Client: My target is a reverse transcriptase domain-containing protein from Pseudomonas, possibly just one domain of it: MTSFYLRGVQTIPCMSIFAEEFLPKISCFNSLTRDLRKASIEVKHLVFLDNKIFIDPSSVRQLQREFGQELRGIRYSTEGRVTRNTVTIREVDVVWLTQVKEQDQ

The starting design is an antibody Fv: VH: EVQLVESGAEVKKPGSSVKVSCKASGDIFSHLDISWVRQAPGQGLEWMGGIFGLFDATNYAQKFQGRVTITADESTSTAYMELSSLRSEDTAVYYCARRRYVDVGGGYYRSGGLVWGQGTTVTVSS VL: QSALTQPASVSGSLGQSVTISCTGSSSDVGRLYGLSWYQQHPGKAPNLMIYDTNRASGVSNRFSGSKSGNTASLTISGLQAEDEADYYCSSLLNVYIYVFGGGTKLTVL

How does it sit on the target?

Consultant: The structures and binding effects here are all computed predictions, not experimental findings. Numbering is sequential along each chain; I mark binder residues VH or VL, and unmarked residues are the target's.

The Fv gathers around the target's loop from Leu71 to Ile74. VL Val95 lies against that loop, while VL Tyr33 and the VL Leu93 backbone hydrogen-bond to it. On the preceding helix, VL Tyr96 covers Gln64 and Gly68, and VH Asp56 forms a salt bridge with Arg61. VH Leu54 and VH Phe55 meet a hydrophobic patch around Ile74 and Trp96, and CDR-H3 follows the strand carrying Arg75 and Tyr76.

Client: Taking that as the working design, which way would binding move with VH F29I?

Consultant: Probably nowhere; the prediction stays flat. VH Phe29, in CDR-H1, rests against Tyr76, and isoleucine does the same, so this contact apparently needs no aromatic ring. The working design keeps phenylalanine.

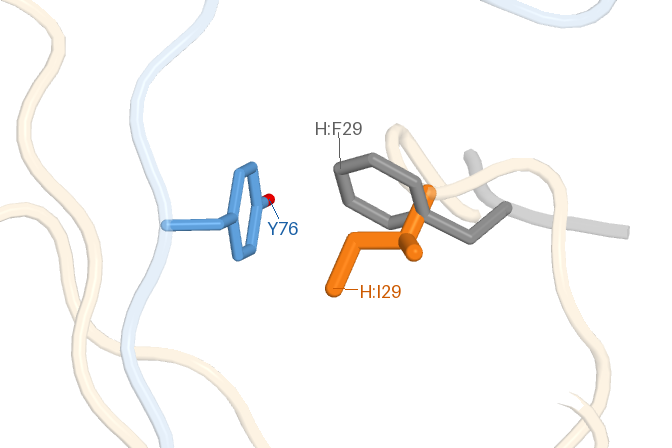
VH F29I beside target Tyr76, with the old side chain gray, the new one orange and the target's residues blue. In every panel, a dashed line is a polar contact in that particular model; a bond that most other predictions lack is treated as absent in the text.

Client: My colleague thinks the VL V95W mutant binds more poorly. Is that true?

Consultant: Yes, the predictions agree. VL Val95, in CDR-L3, fits against Leu71, Arg72 and Ile74 and shares a backbone hydrogen bond with Leu71. With tryptophan, no reliable placement emerges. The indole may be too large for this spot, and valine stays.

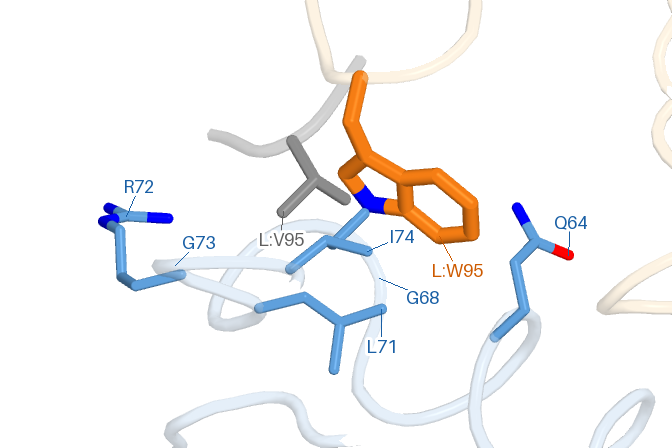
VL V95W with target Gln64, Gly68 and the loop from Leu71 to Ile74.

Client: Is VL Y33N a gain or a loss?

Consultant: Seemingly neither; it is predicted to be a wash. VL Tyr33, in CDR-L1, lies against Arg72 and Gly73 and bonds to the Gly73 backbone, whereas asparagine only grazes Arg72. VH Phe55 also loses Ile74 and Val87, but VH His31 gains Tyr76 and VH Phe52 gains Ile74, which may compensate. The swap is not kept.

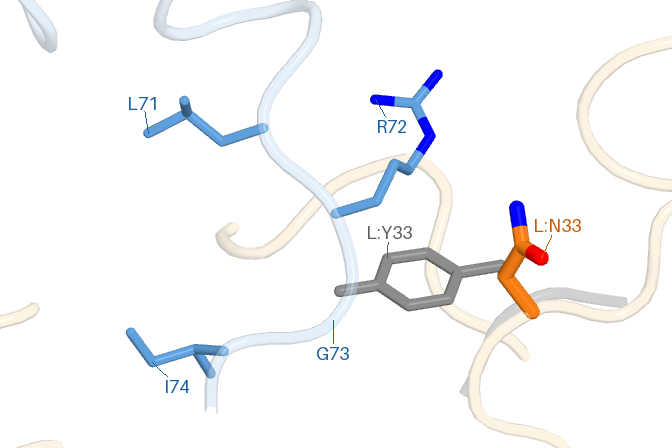
VL Y33N beside target Leu71, Arg72, Gly73 and Ile74.

Client: Does VH R110E damage the interface?

Consultant: No, predicted binding benefits greatly, and this mutant becomes the working design. VH Arg110, in CDR-H3, hardly reaches Ile74 and Arg75. Glutamate settles against Gly73 and Ile74 and hydrogen-bonds to their backbone, while its own backbone pairs with that of Ile74. A carboxylate can accept bonds from backbone amides, and its charge plausibly suits a stretch flanked by Arg72 and Arg75. The neighbors shift too: VH Tyr108 takes over the backbone bond to Tyr76 from VH Tyr109, which now leans on Arg75.

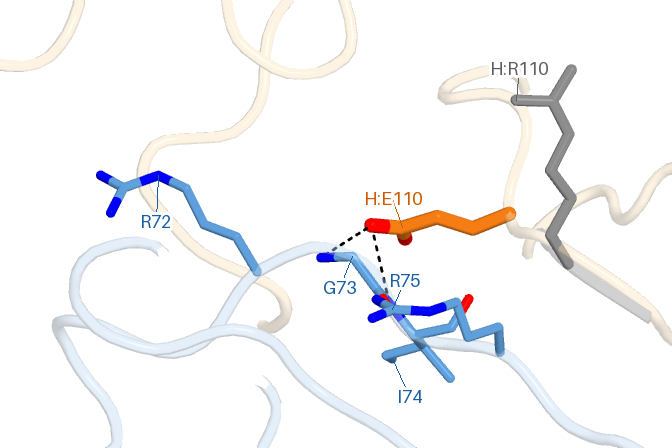
VH R110E with target Arg72, Gly73, Ile74 and Arg75.

Client: True or false: VL Y96F makes it a weaker binder.

Consultant: False, it is predicted to be stronger, and the swap is carried forward. Both rings cover Gln64, Gly68 and Leu71 from CDR-L3. The tyrosine hydrogen-bonds to Gln64 in the starting design but no longer does once VH Glu110 is present, so phenylalanine may avoid the cost of burying an unpartnered hydroxyl. Elsewhere, VH Ser30 picks up Lys101.

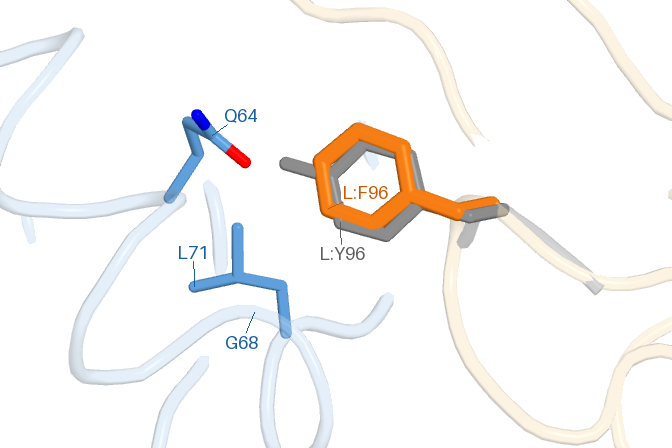
VL Y96F against target Gln64, Gly68 and Leu71.

Client: If the working design acquires VH Y109D, where does binding go?

Consultant: Downward, by the prediction, so tyrosine stays. Either residue touches Arg75 from CDR-H3, but aspartate forms no salt bridge with it, and a broad ring may make the better surface for arginine. VH Arg99 also loses Ile74, and VH Ser30 loses Lys101.

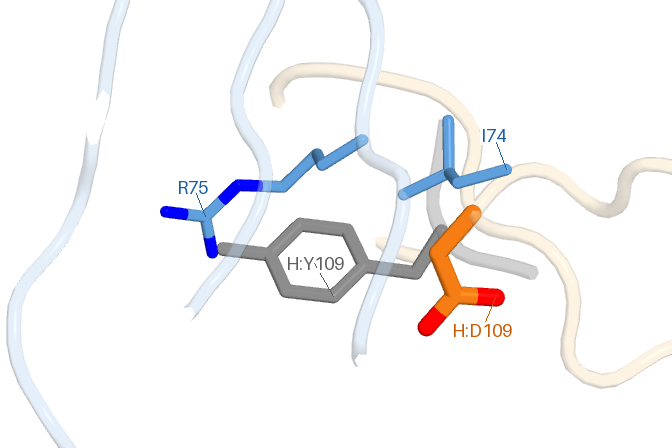
VH Y109D near target Ile74 and Arg75.

Client: My colleague expects VL Y33N to weaken the current working design. Do you agree?

Consultant: Yes, modelled binding falls sharply, and tyrosine is retained. Asparagine again gives up the Gly73 backbone bond and only brushes Arg72, but now VH Glu110 loses its hold on Gly73 as well. The tyrosine may help position that loop for the glutamate, which would explain why the same swap is neutral in the starting design.

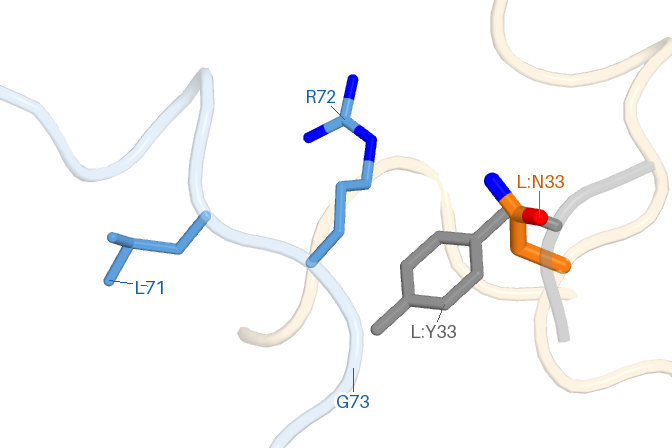
VL Y33N beside target Leu71, Arg72 and Gly73.

Client: Would you call VL F96L a gain or a loss?

Consultant: A predicted loss. VL Phe96 spans Gln64, Gly68 and Leu71, while leucine reaches only Gln64, and some VH contacts rearrange. The flat ring seems better at covering the helix where Gly68 offers no side chain, and it stays.

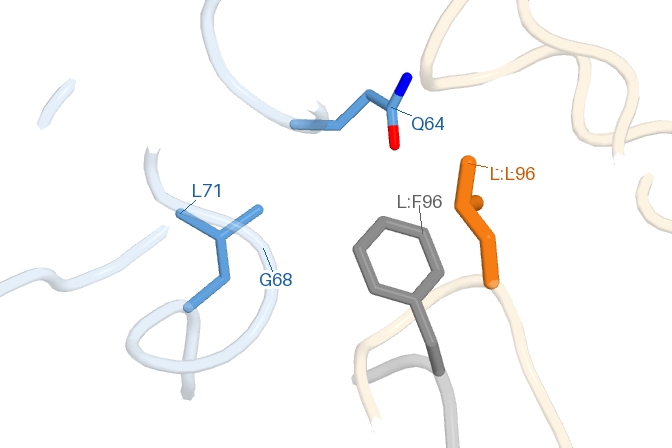
VL F96L with target Gln64, Gly68 and Leu71.

Client: Can you tell me whether VH R99E harms the interface?

Consultant: Yes, binding is expected to suffer, so the swap is dropped. VH Arg99, in CDR-H3, rests on Ile74, whereas glutamate finds no lasting partner. VH Phe55 also comes away from Ile74 and Val87, and new contacts elsewhere apparently do not make up for it. Trading arginine for glutamate evidently depends on position, so net charge alone is a poor guide.

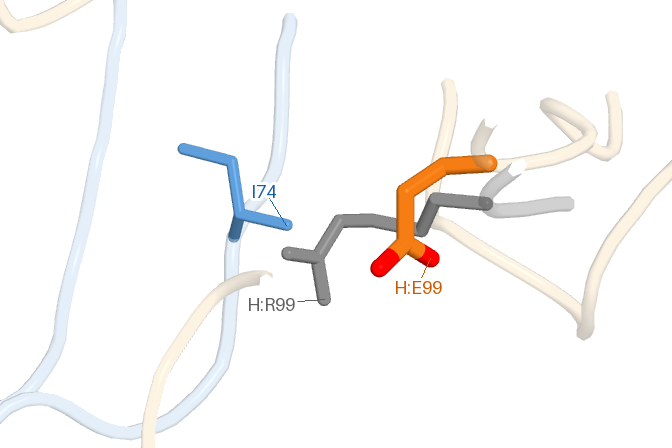
VH R99E near target Ile74.

Client: True or false: VH L54Y weakens binding.

Consultant: True, and by a large predicted margin. VH Leu54, in CDR-H2, now touches Asn85 and Trp96. Tyrosine keeps both and adds Tyr76, so the contacts do not explain the drop. A larger, more polar side chain may fit poorly here. Leucine remains.

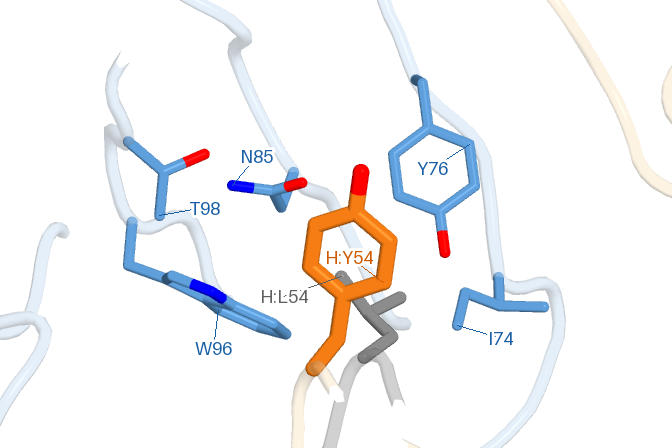
VH L54Y among target Ile74, Tyr76, Asn85, Trp96 and Thr98.

Client: Suppose the working design takes VH R99K. Which direction does binding move?

Consultant: Upward, the predictions say, and this mutant is the new working design. Lysine keeps the positive charge and the Ile74 contact, both of which glutamate lacks. VH His31 now lies against Tyr76, and VH Tyr101 trades its Ile74 contact for a hydrogen bond to Tyr76. The slimmer side chain may let those residues settle around the target's tyrosine.

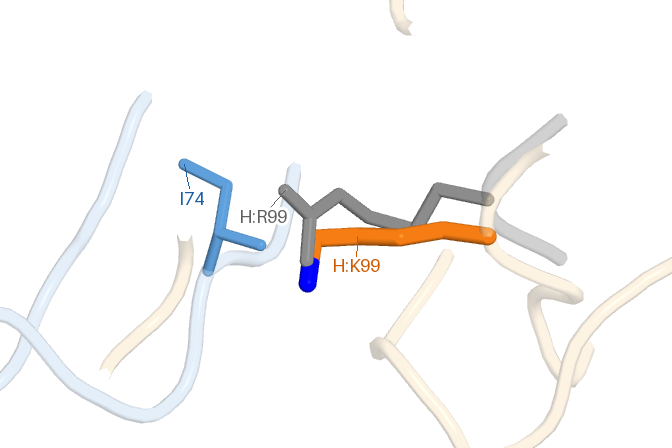
VH R99K near target Ile74.

Client: Is my colleague justified in thinking that VH Y108G binds more poorly?

Consultant: Yes, it is predicted to bind far more poorly, and is set aside. VH Tyr108 pairs its backbone with Tyr76, while glycine scarcely meets Tyr76 or Ser77. Backbone bonds form at the neighboring CDR-H3 residues instead, VH Tyr109 loses Arg75, and VH Glu110 loses Gly73. Glycine's flexibility probably lets the loop slip, so a side chain can matter even where the contact runs through the backbone.

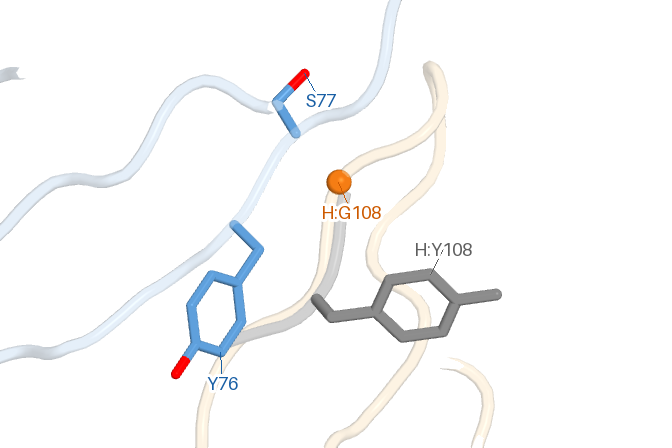
VH Y108G by target Tyr76 and Ser77, with the old binder laid onto the new pose.

Client: Gain or loss for VH L54I?

Consultant: Seemingly a loss, as modelled, so leucine stays. VH Leu54 at this stage touches Tyr76 and Trp96; isoleucine keeps Trp96 but exchanges Tyr76 for Ile74. Tyr76 also loses its packing with VH His31 and its hydrogen bond to VH Tyr101. Together with the tyrosine mutant, this suggests that leucine's particular shape matters.

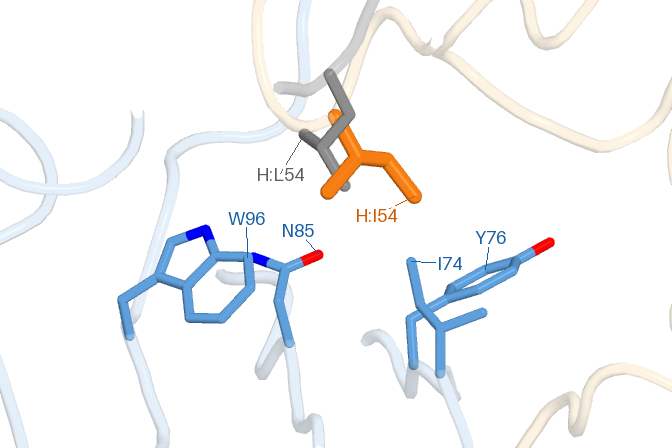
VH L54I among target Ile74, Tyr76, Asn85 and Trp96.

Client: Would VL V95I damage the interface?

Consultant: No, binding is predicted to hold. Isoleucine preserves the backbone bond to Leu71 and the fit against Leu71, Arg72 and Ile74, though VH Glu110 no longer nestles against Gly73. There seems to be room for an extra carbon but no reward for it, and valine is kept.

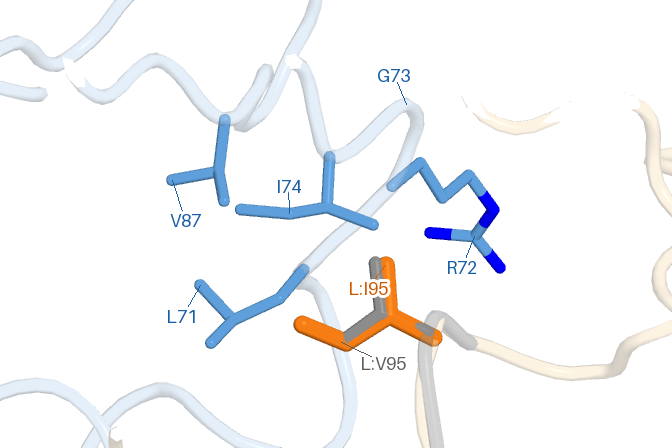
VL V95I with target Val87 and the loop from Leu71 to Ile74.

Client: True or false: VH H31L gives a weaker binder.

Consultant: True, much weaker in the predictions, so histidine remains. VH His31, in CDR-H1, both lies against Tyr76 and hydrogen-bonds to it. Leucine's side chain cannot make that bond and holds no stable contact, and the bond from VH Tyr101 to Tyr76 goes too. A new salt bridge between VH Glu74 and the target's Lys101 apparently cannot compensate.

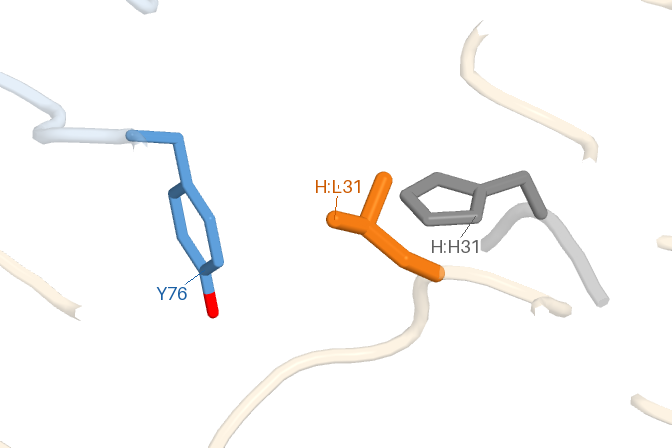
VH H31L beside target Tyr76.

Client: Where would binding head with VL L93P?

Consultant: Downward, as computed, and the swap is not kept. Leucine and proline both bond to Arg72 through the CDR-L3 backbone, so the local contact offers no explanation. Farther off, VH Glu110 loses its bond to Gly73 and the contacts around Tyr76 thin out. Proline's rigidity might shift how the Fv sits.

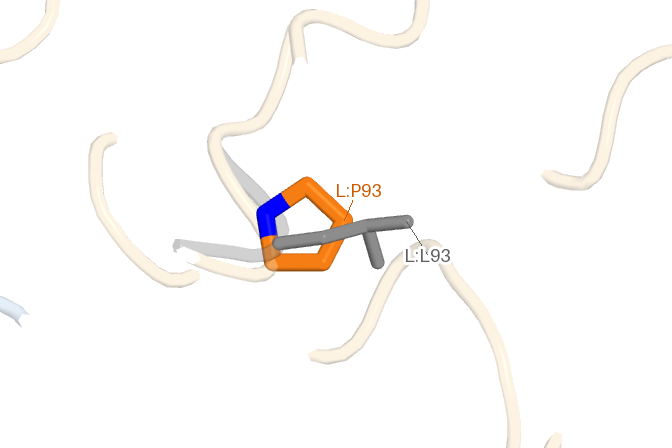
VL L93P, with no target residue close enough to be drawn.

Client: My colleague suspects that VL F96Y binds less well than the working design. Is that so?

Consultant: Yes, predicted binding drops steeply, and phenylalanine stays. Both rings touch Gln64, Gly68 and Leu71, so the contacts do not account for a change this large. The direction matches the opposite swap, though, and again suggests that the hydroxyl is costly here.

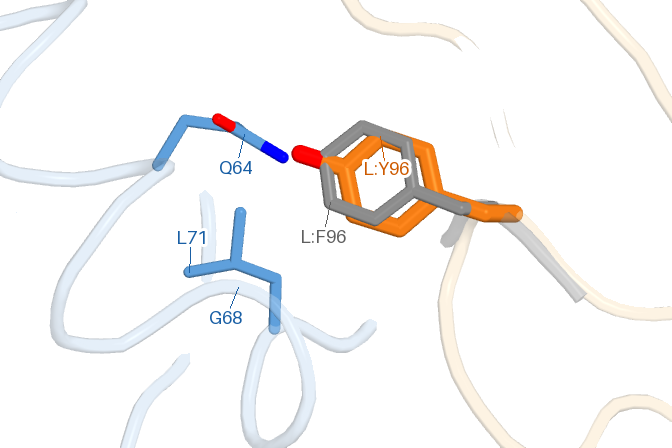
VL F96Y against target Gln64, Gly68 and Leu71.

Client: Which design ranks best overall?

Consultant: The one carrying VH R110E, VL Y96F and VH R99K. Its predicted binding is far better than the starting design's, and its interface is modelled with confidence.

Its sequence is: VH: EVQLVESGAEVKKPGSSVKVSCKASGDIFSHLDISWVRQAPGQGLEWMGGIFGLFDATNYAQKFQGRVTITADESTSTAYMELSSLRSEDTAVYYCARKRYVDVGGGYYESGGLVWGQGTTVTVSS VL: QSALTQPASVSGSLGQSVTISCTGSSSDVGRLYGLSWYQQHPGKAPNLMIYDTNRASGVSNRFSGSKSGNTASLTISGLQAEDEADYYCSSLLNVFIYVFGGGTKLTVL

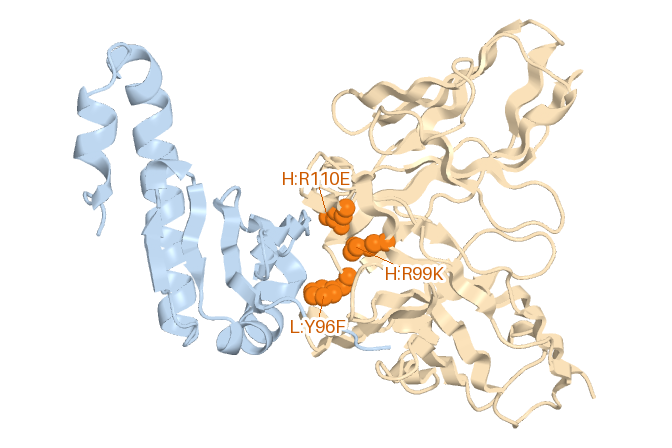
The whole final complex, with the target pale blue, the binder pale orange and the side chains that differ from the start as orange spheres.

Client: So what does this target want from a binder?

Consultant: The predictions favor engaging the exposed backbone at Gly73 and Ile74 with VH Glu110, supported by VL Tyr33, and placing a compact branched residue, valine or isoleucine, at VL 95. Against the helix, they prefer phenylalanine at VL 96 to tyrosine or leucine. Beside Ile74, VH 99 does best with lysine, then arginine, then glutamate.

Around Tyr76, they favor hydrogen bonds from VH His31 and VH Tyr101 and backbone pairing from VH Tyr108, with VH Tyr109 against Arg75. The Trp96 patch suits leucine at VH 54. VH Phe55 and VH Asp56 also remain in the interface, though no mutant tests them directly.

The predictions disfavor tryptophan at VL 95, tyrosine or isoleucine at VH 54, leucine at VH 31, aspartate at VH 109, and swaps that alter loop flexibility, namely glycine at VH 108 and proline at VL 93. They also caution that a position which looks dispensable in one design, like VL 33, can matter greatly in another.